The target was the Coat F domain protein from Lactobacillaceae.

Target sequence: MQNKELNKFNKMIGDKAIIIGNLSDQYSKASTPEELMWCAIQMQNHANALRVITERLGTDTKEVYGG

Starting nanobody (VHH), numbered sequentially along the chain: EVQLVESGGGVVQPGRSLRLSCAASGFTLGDYEMHWVRQAPGKGLEWIGNIDEFGLTYYNPSLKSLVTISRDDSTNTLYLQMNSLRAEDTAIYYCARLSLALLGGTLRIELFFSWGKGTLVTVSS

Here is the predicted structure of the unmutated complex.
Amino acid sequence: MQNKELNKFNKMIGDKAIIIGNLSDQYSKASTPEELMWCAIQMQNHANALRVITERLGTDTKEVYGG
Amino acid sequence: EVQLVESGGGVVQPGRSLRLSCAASGFTLGDYEMHWVRQAPGKGLEWIGNIDEFGLTYYNPSLKSLVTISRDDSTNTLYLQMNSLRAEDTAIYYCARLSLALLGGTLRIELFFSWGKGTLVTVSS
């Protein structure tokens, strides 16, 4: 997994982190209850996506783990 | 050139089901978060849900039991299935691609989306 797939996972992790950061900033500036709820739900959903990415990456690492 | 074209809208009776399509060109759907959003007359944007790069789906809790998002990678087409339609589901429905290539300190995540032109759904008896 030291090829295009690893690069894809690294990009996805970075993207989700950027999205969560932007959502946190948007949450702090939200002007309506609807916007607050939207940001909170989106942060939860993107955190779950990170969990799936890291679980997938951990599984692949176990199969070829040497370091 | 990125294009998103929604179709399948129209006038439907309450209680019926409707499937909307979003044909994508210029990119591969499976590489991006794809979202469905709607705007009812005189109202703001309402997020319906999304499908991520792994095919995992997430939904607005108020709509979760009524909608299903799917993707056909062989036709590069995104779908929104809506069931038990109600008058309050009358809206313009948009598919949207989340693109981080446009990030530059933007304060609102919805500004990261590439949007389709929308398809009107009218639920009327």
């Amino acid at each position: 997994m030291q090829n295009k797939e690893l690069n894809k996972f690294n990009k996805m992790i970075g993207d989700k982190a950027i999205i969560i950061g932007n959502l946190s900033d948007q949450y702090s500036k939200a002007s309506t209850p609807e916007e607050l709820m939207w940001c909170a739900i989106q942060m939860q959903n993107h955190a779950n996506a990170l969990r799936v990415i890291t679980e997938r990456l951990g599984t692949d690492t176990k199969e070829v783990y040497g370091g | 050139e990125v294009q998103l074209v929604e179709s399948g809208g129209g006038v439907v009776q309450p209680g019926r089901s409707l499937r909307l399509s979003c044909a994508a060109s210029g990119f591969t759907l499976g590489d991006y978060e794809m979202h469905w959003v709607r705007q009812a007359p005189g109202k703001g944007l309402e997020w319906i849900g999304n499908i991520d790069e792994f095919g995992l789906t997430y939904y607005n809790p108020s709509l979760k039991s009524l909608v299903t998002i799917s993707r056909d990678d062989s036709t590069n087409t995104l779908y929104l299935q809506m069931n038990s339609l109600r008058a309050e589901d009358t809206a313009i429905y948009y598919c949207a691609r989340l693109s981080l290539a446009l990030l530059g300190g933007t304060l609102r995540i919805e500004l990261f989306f590439s949007w389709g032109k929308g398809t009107l759904v009218t639920v009327s008896s």

All structures and outcomes were computed, so the rankings describe predicted interface quality and rest on no experiment.

Trial 1 introduced E33D/L100M into the starting nanobody, the initial template. Binder E33, in CDR1, had formed a salt bridge with target K16 and had both hydrogen-bonded to and rested against target H46. Binder L100, in CDR3, had lain against target D15 and I19. The variant ranked lower and was set aside. It could not be placed reliably on the target, and the effects of the shorter acid and the more flexible methionine could not be separated.

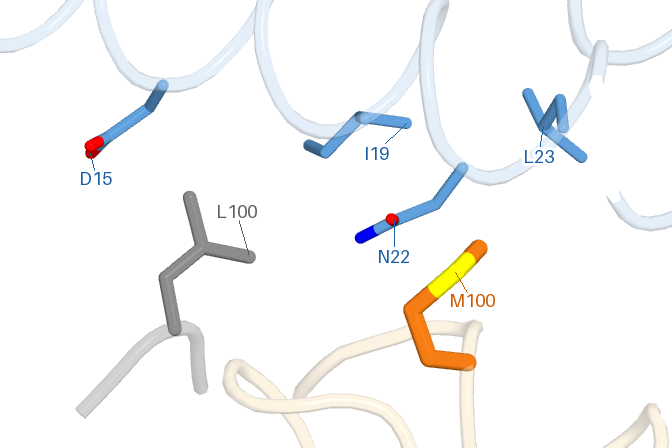
Binder L100M, with the old side chain in gray, the new one in orange and target D15, I19, N22 and L23 in blue. Dashes in these pictures mark polar contacts in a single prediction; some don't hold up in repeat predictions, and the text doesn't count them.

Trial 2 made L103I in CDR3, where the leucine had touched target I18. The ranking was essentially unchanged, and the template was kept. No dependable binding geometry emerged for the variant, so contacts could not explain the neutral result.

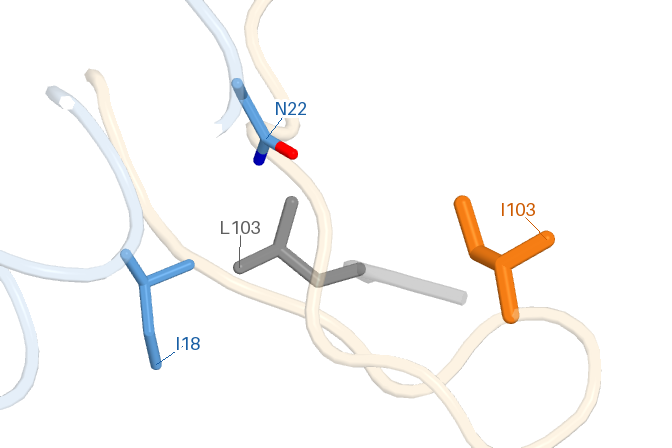
Binder L103I beside target I18 and N22.

Trial 3 tested Y58T in CDR2. The tyrosine had leaned on target N45 and N48 and hydrogen-bonded to N48. The mutation was computed to be unfavorable and was dropped. The variant's placement was uncertain, but threonine, although it retains a hydroxyl, probably lacked the reach and surface of the ring.

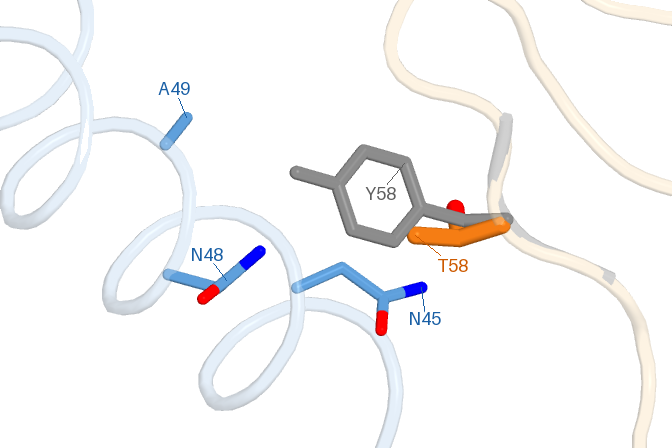
Binder Y58T with target N45, N48 and A49.

In trial 4, L107N replaced a CDR3 leucine that had only grazed target N22, D25, Q26 and K29. The variant ranked about level with the template, which was retained. The asparagine made no persistent contact, suggesting that this peripheral position contributed little with either side chain.

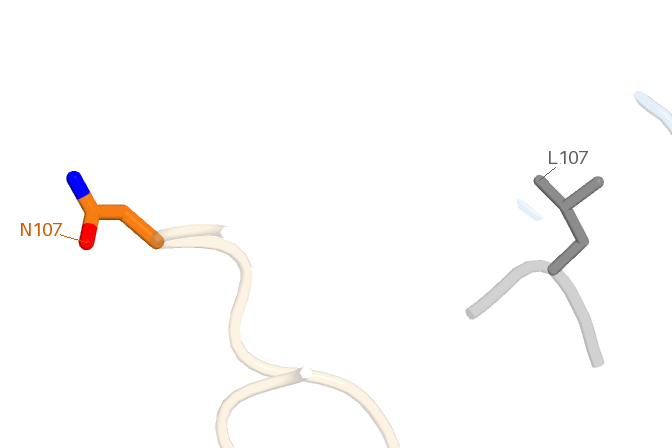
Binder L107N, with no target residue near enough to be drawn.

Trial 5 combined E53D/F54R in CDR2. Binder E53 had touched target M12 and formed a salt bridge with target K16, while binder F54 had contacted target F9, M12, V52, I53 and R56. The pair ranked lower and was not kept. No reliable complex was predicted. A shorter acid may have reached the lysine poorly, or arginine may have been ill suited to a largely nonpolar patch bordered by a positive charge.

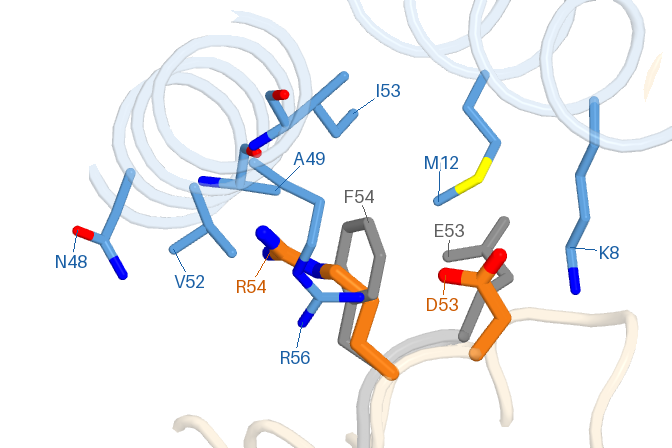
Binder E53D/F54R among target K8, M12, V52, I53 and R56.

Trial 6 introduced G30D/L111I, in CDR1 and CDR3 respectively, where neither original residue had made a lasting contact with the target. The combination was computed to be favorable and became the template. Binder D30 formed a backbone hydrogen bond with target K8, and binder I111 settled against target I19 and N22. Elsewhere, binder R108 gained a salt bridge with target D25. Better anchoring of these loops probably accounted for the gain, though neither mutation could be credited alone.

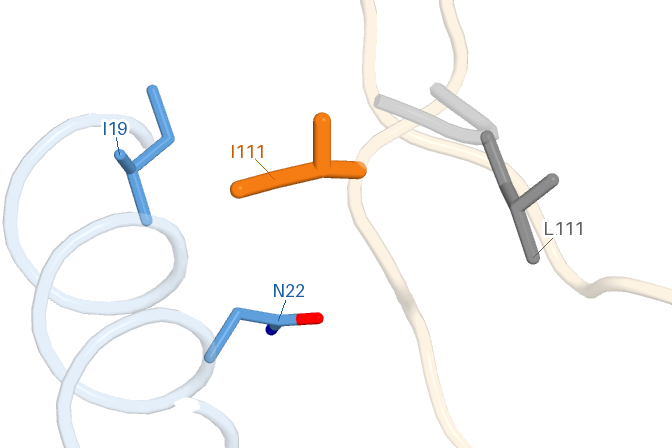
Binder L111I next to target I19 and N22.

Trial 7 made E33I, replacing the glutamate that had paired with target K16 and hydrogen-bonded to target H46. It ranked far lower, and the template stood. The variant had no well-defined position on the target. As a single mutation, it suggested that the carboxylate mattered, since isoleucine can neither balance the lysine's charge nor accept a side-chain hydrogen bond.

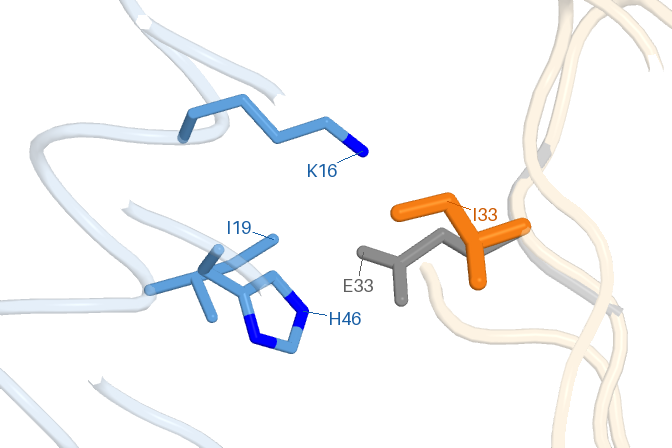
Binder E33I with target K16, I19 and H46.

Trial 8 paired E33D/I111L. Binder E33 had engaged target K16 and H46, and binder I111 had rested on target I19 and N22. The pair was computed to be strongly unfavorable and was discarded. The modelled complex was too uncertain to yield contacts. Aspartate kept the charge but may have fallen short of its partners, while the return to leucine may have undone the packing gained in trial 6.

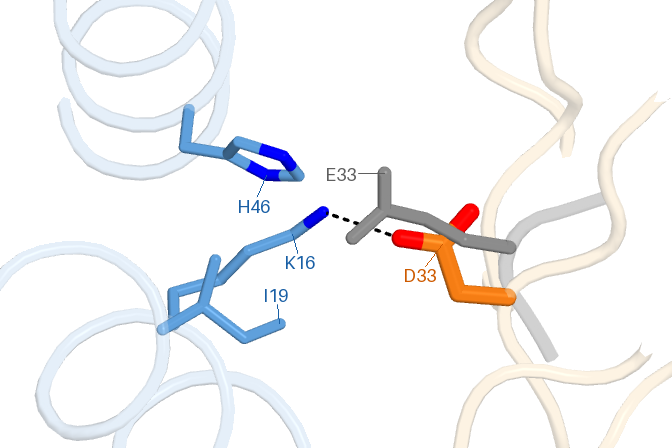
Binder E33D near target K16, I19 and H46.

In trial 9, E33L again replaced the binder's partner for target K16 and H46. The variant ranked far lower than the template, which kept its glutamate. No trustworthy arrangement was found for the complex. The agreement between leucine and isoleucine pointed to the loss of polar chemistry, more than to side-chain branching, as the likely cause.

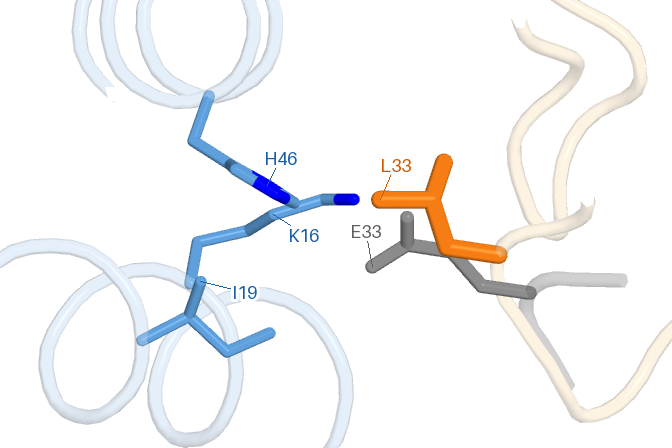
Binder E33L alongside target K16, I19 and H46.

Trial 10 tested F54I, at the CDR2 ring that had spanned target F9, M12, V52, I53 and R56. The mutation was computed to be strongly favorable and was carried forward. Isoleucine stayed against target F9 and M12 but no longer engaged V52, I53 or R56, so the contacts alone did not explain the gain. A compact hydrophobic side chain may have let the loop sit more comfortably than the bulky ring had.

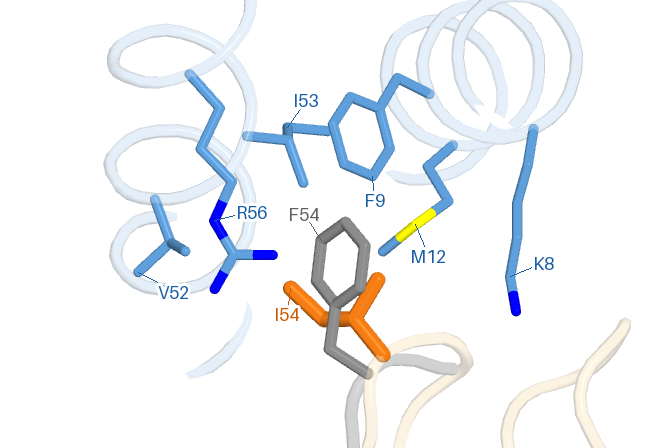
Binder F54I amid target K8, F9, M12, V52, I53 and R56.

Trial 11 introduced E53D/Y58W. In this template, binder E53 had a salt bridge with target K16 and a backbone hydrogen bond with K8, touched M12 and lay near the like-charged D15. Binder Y58 had rested on target N45 and hydrogen-bonded to its backbone and to N48. The variant ranked far lower and was not adopted. Its placement was unresolved. Shortening the acid could have weakened the salt bridge, and tryptophan added bulk while removing the hydroxyl, but their shares in the loss were unknown.

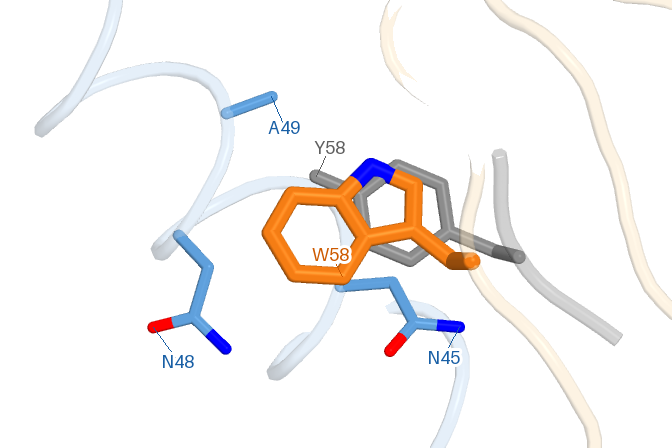
Binder Y58W beside target N45, N48 and A49.

Trial 12 made I109L in CDR3. The isoleucine had contacted target I19, L23, Q26 and W38 in the starting design but had no stable partner in the current template. The variant ranked higher and became the new template. Binder L109 lay against target I18 and formed a backbone hydrogen bond with target N22, while binder I111 extended its packing to target L23. Moving the branch point away from the backbone probably helped the loop fit this helical surface.

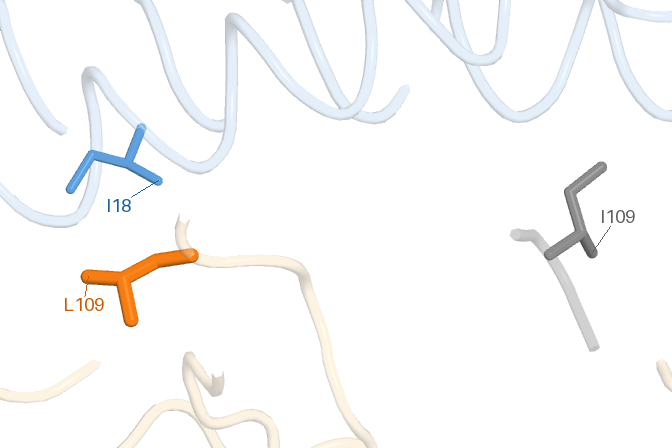
Binder I109L next to target I18.

Trial 13 combined I54W/E110R. Binder I54 had sat against target F9 and M12, and binder E110, in CDR3, had just brushed target N22. The combination was computed to be strongly unfavorable, leaving the template unchanged. Tryptophan kept the existing packing and also reached target I53 and R56, while arginine hydrogen-bonded to target N22 and formed a salt bridge with D25. These added contacts did not explain the loss. A penalty for bulk at binder position 54 would agree with trial 10, although the arginine could also have been responsible.

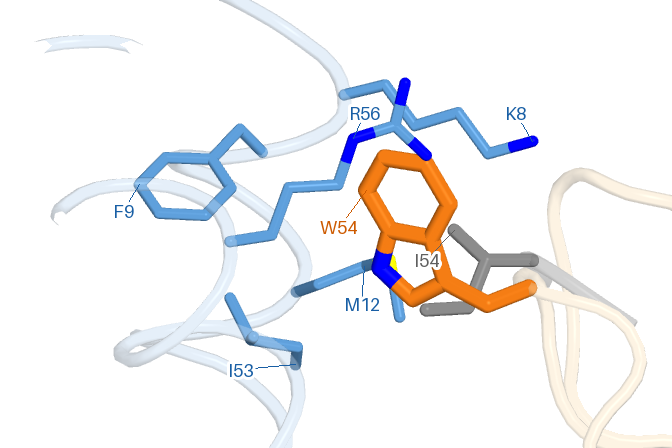
Binder I54W with target K8, F9, M12, I53 and R56.

In trial 14, Y58S replaced a tyrosine that had covered target N45 and N48 and hydrogen-bonded to N48 and the backbone of A49. The variant ranked lower and was dropped. Serine retained only the packing against target N45. Like threonine earlier, it appeared too short to put a hydroxyl where tyrosine had held one.

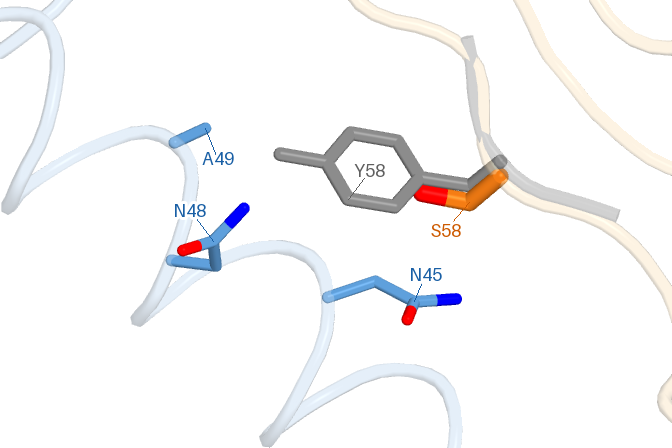
Binder Y58S near target N45, N48 and A49.

Trial 15 tested E33D/Y58F, altering the glutamate that had engaged target K16 and H46 and the tyrosine that had met target N45, N48 and A49. The pair was computed to be unfavorable and was not retained. Aspartate made only glancing contact with target K16 and H46, and phenylalanine preserved the ring packing without the hydrogen bonds. Binder I54 and L100 gained contact with target V52 and I19, respectively, and binder E53 was no longer close to target D15, but binder D30 lost a salt bridge with target K8. The lost polar interactions probably outweighed the gains, though neither mutation was isolated.

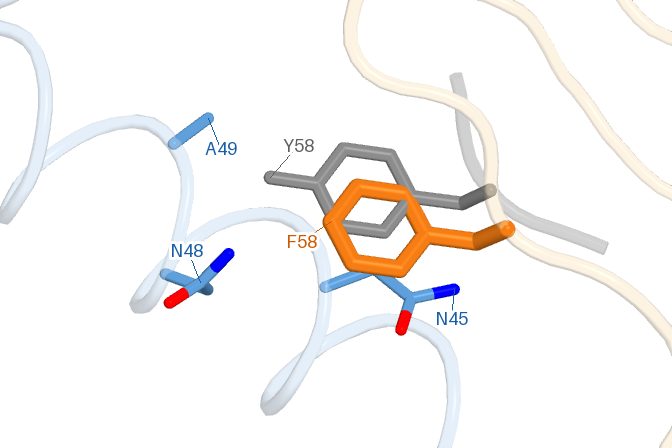
Binder Y58F alongside target N45, N48 and A49.

Trial 16 made E33H, where the glutamate had held its salt bridge to target K16 and its hydrogen bond to target H46. This variant ranked far lower, and the template was kept. It could not be positioned with confidence. Histidine can form hydrogen bonds but has a different shape and no negative charge, so polarity alone seemed insufficient here.

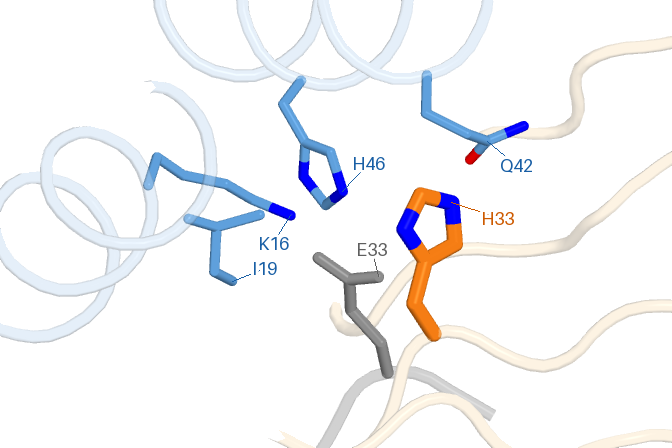
Binder E33H among target K16, I19, Q42 and H46.

Trial 17 introduced Y58M/L109W. Binder Y58 had made ring contacts and hydrogen bonds across target N45, N48 and A49, while binder L109 had touched target I18 and formed a backbone hydrogen bond with N22. The pair was computed to be strongly unfavorable and was set aside. Methionine touched only target N45, tryptophan skimmed target N22 and Q26, and the nanobody shifted. Binder N50 gained a hydrogen bond to target N45, but binder D30 and R108 lost their salt bridges with target K8 and D25, and binder L100 left target I18. Either mutation could have driven the displacement, which probably spread the damage across the interface.

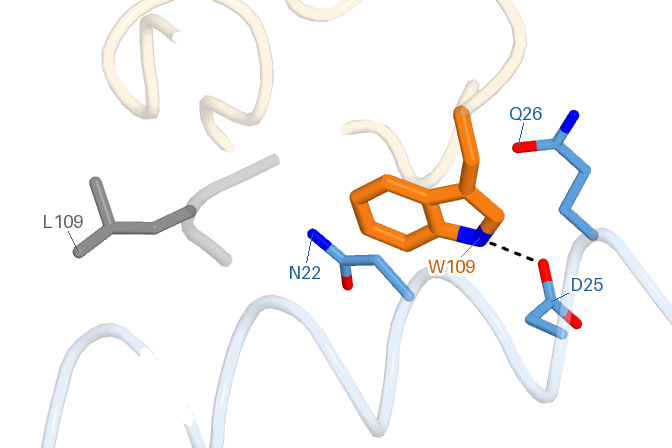
Binder L109W with target N22, D25 and Q26.

The best design overall was the template from trial 12, which carried G30D/F54I/I109L/L111I. It ranked far higher than the starting nanobody, and its interface was predicted with confidence.

Final sequence: EVQLVESGGGVVQPGRSLRLSCAASGFTLDDYEMHWVRQAPGKGLEWIGNIDEIGLTYYNPSLKSLVTISRDDSTNTLYLQMNSLRAEDTAIYYCARLSLALLGGTLRLEIFFSWGKGTLVTVSS

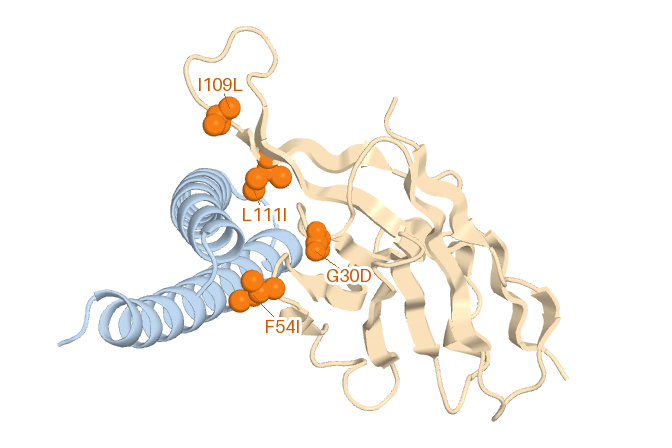
The final complex, with the target in pale blue, the binder in pale orange and the side chains that differ from the start as orange spheres.

Overall, the predictions favored a binder that met this helical target with long polar anchors and medium-sized hydrophobic side chains. The clearest preference was for glutamate at binder position 33, reaching target K16 and H46. Tyrosine was preferred at binder position 58, where it supplied both ring packing and hydrogen bonds around target N45, N48 and A49. Aliphatic residues suited the nonpolar patches: binder I54 against target F9 and M12, and binder L109 and I111 along target I18, I19, N22 and L23. Binder I111 was gained only together with D30, which paired with target K8. Binder E53 and R108 added salt bridges to target K16 and D25, and framework W47 covered target W38, I41 and Q42, although none of these was tested alone.

The predictions disfavored nonpolar residues or histidine at binder position 33, small side chains at 58 and a bulky ring at 54. Aspartate at 33 or 53, arginine at 54 or 110, and tryptophan at 58 or 109 appeared only in lower-ranked pairs, making the evidence against them less direct. Side-chain reach and fit seemed to matter more to predicted binding than additional contact with the target.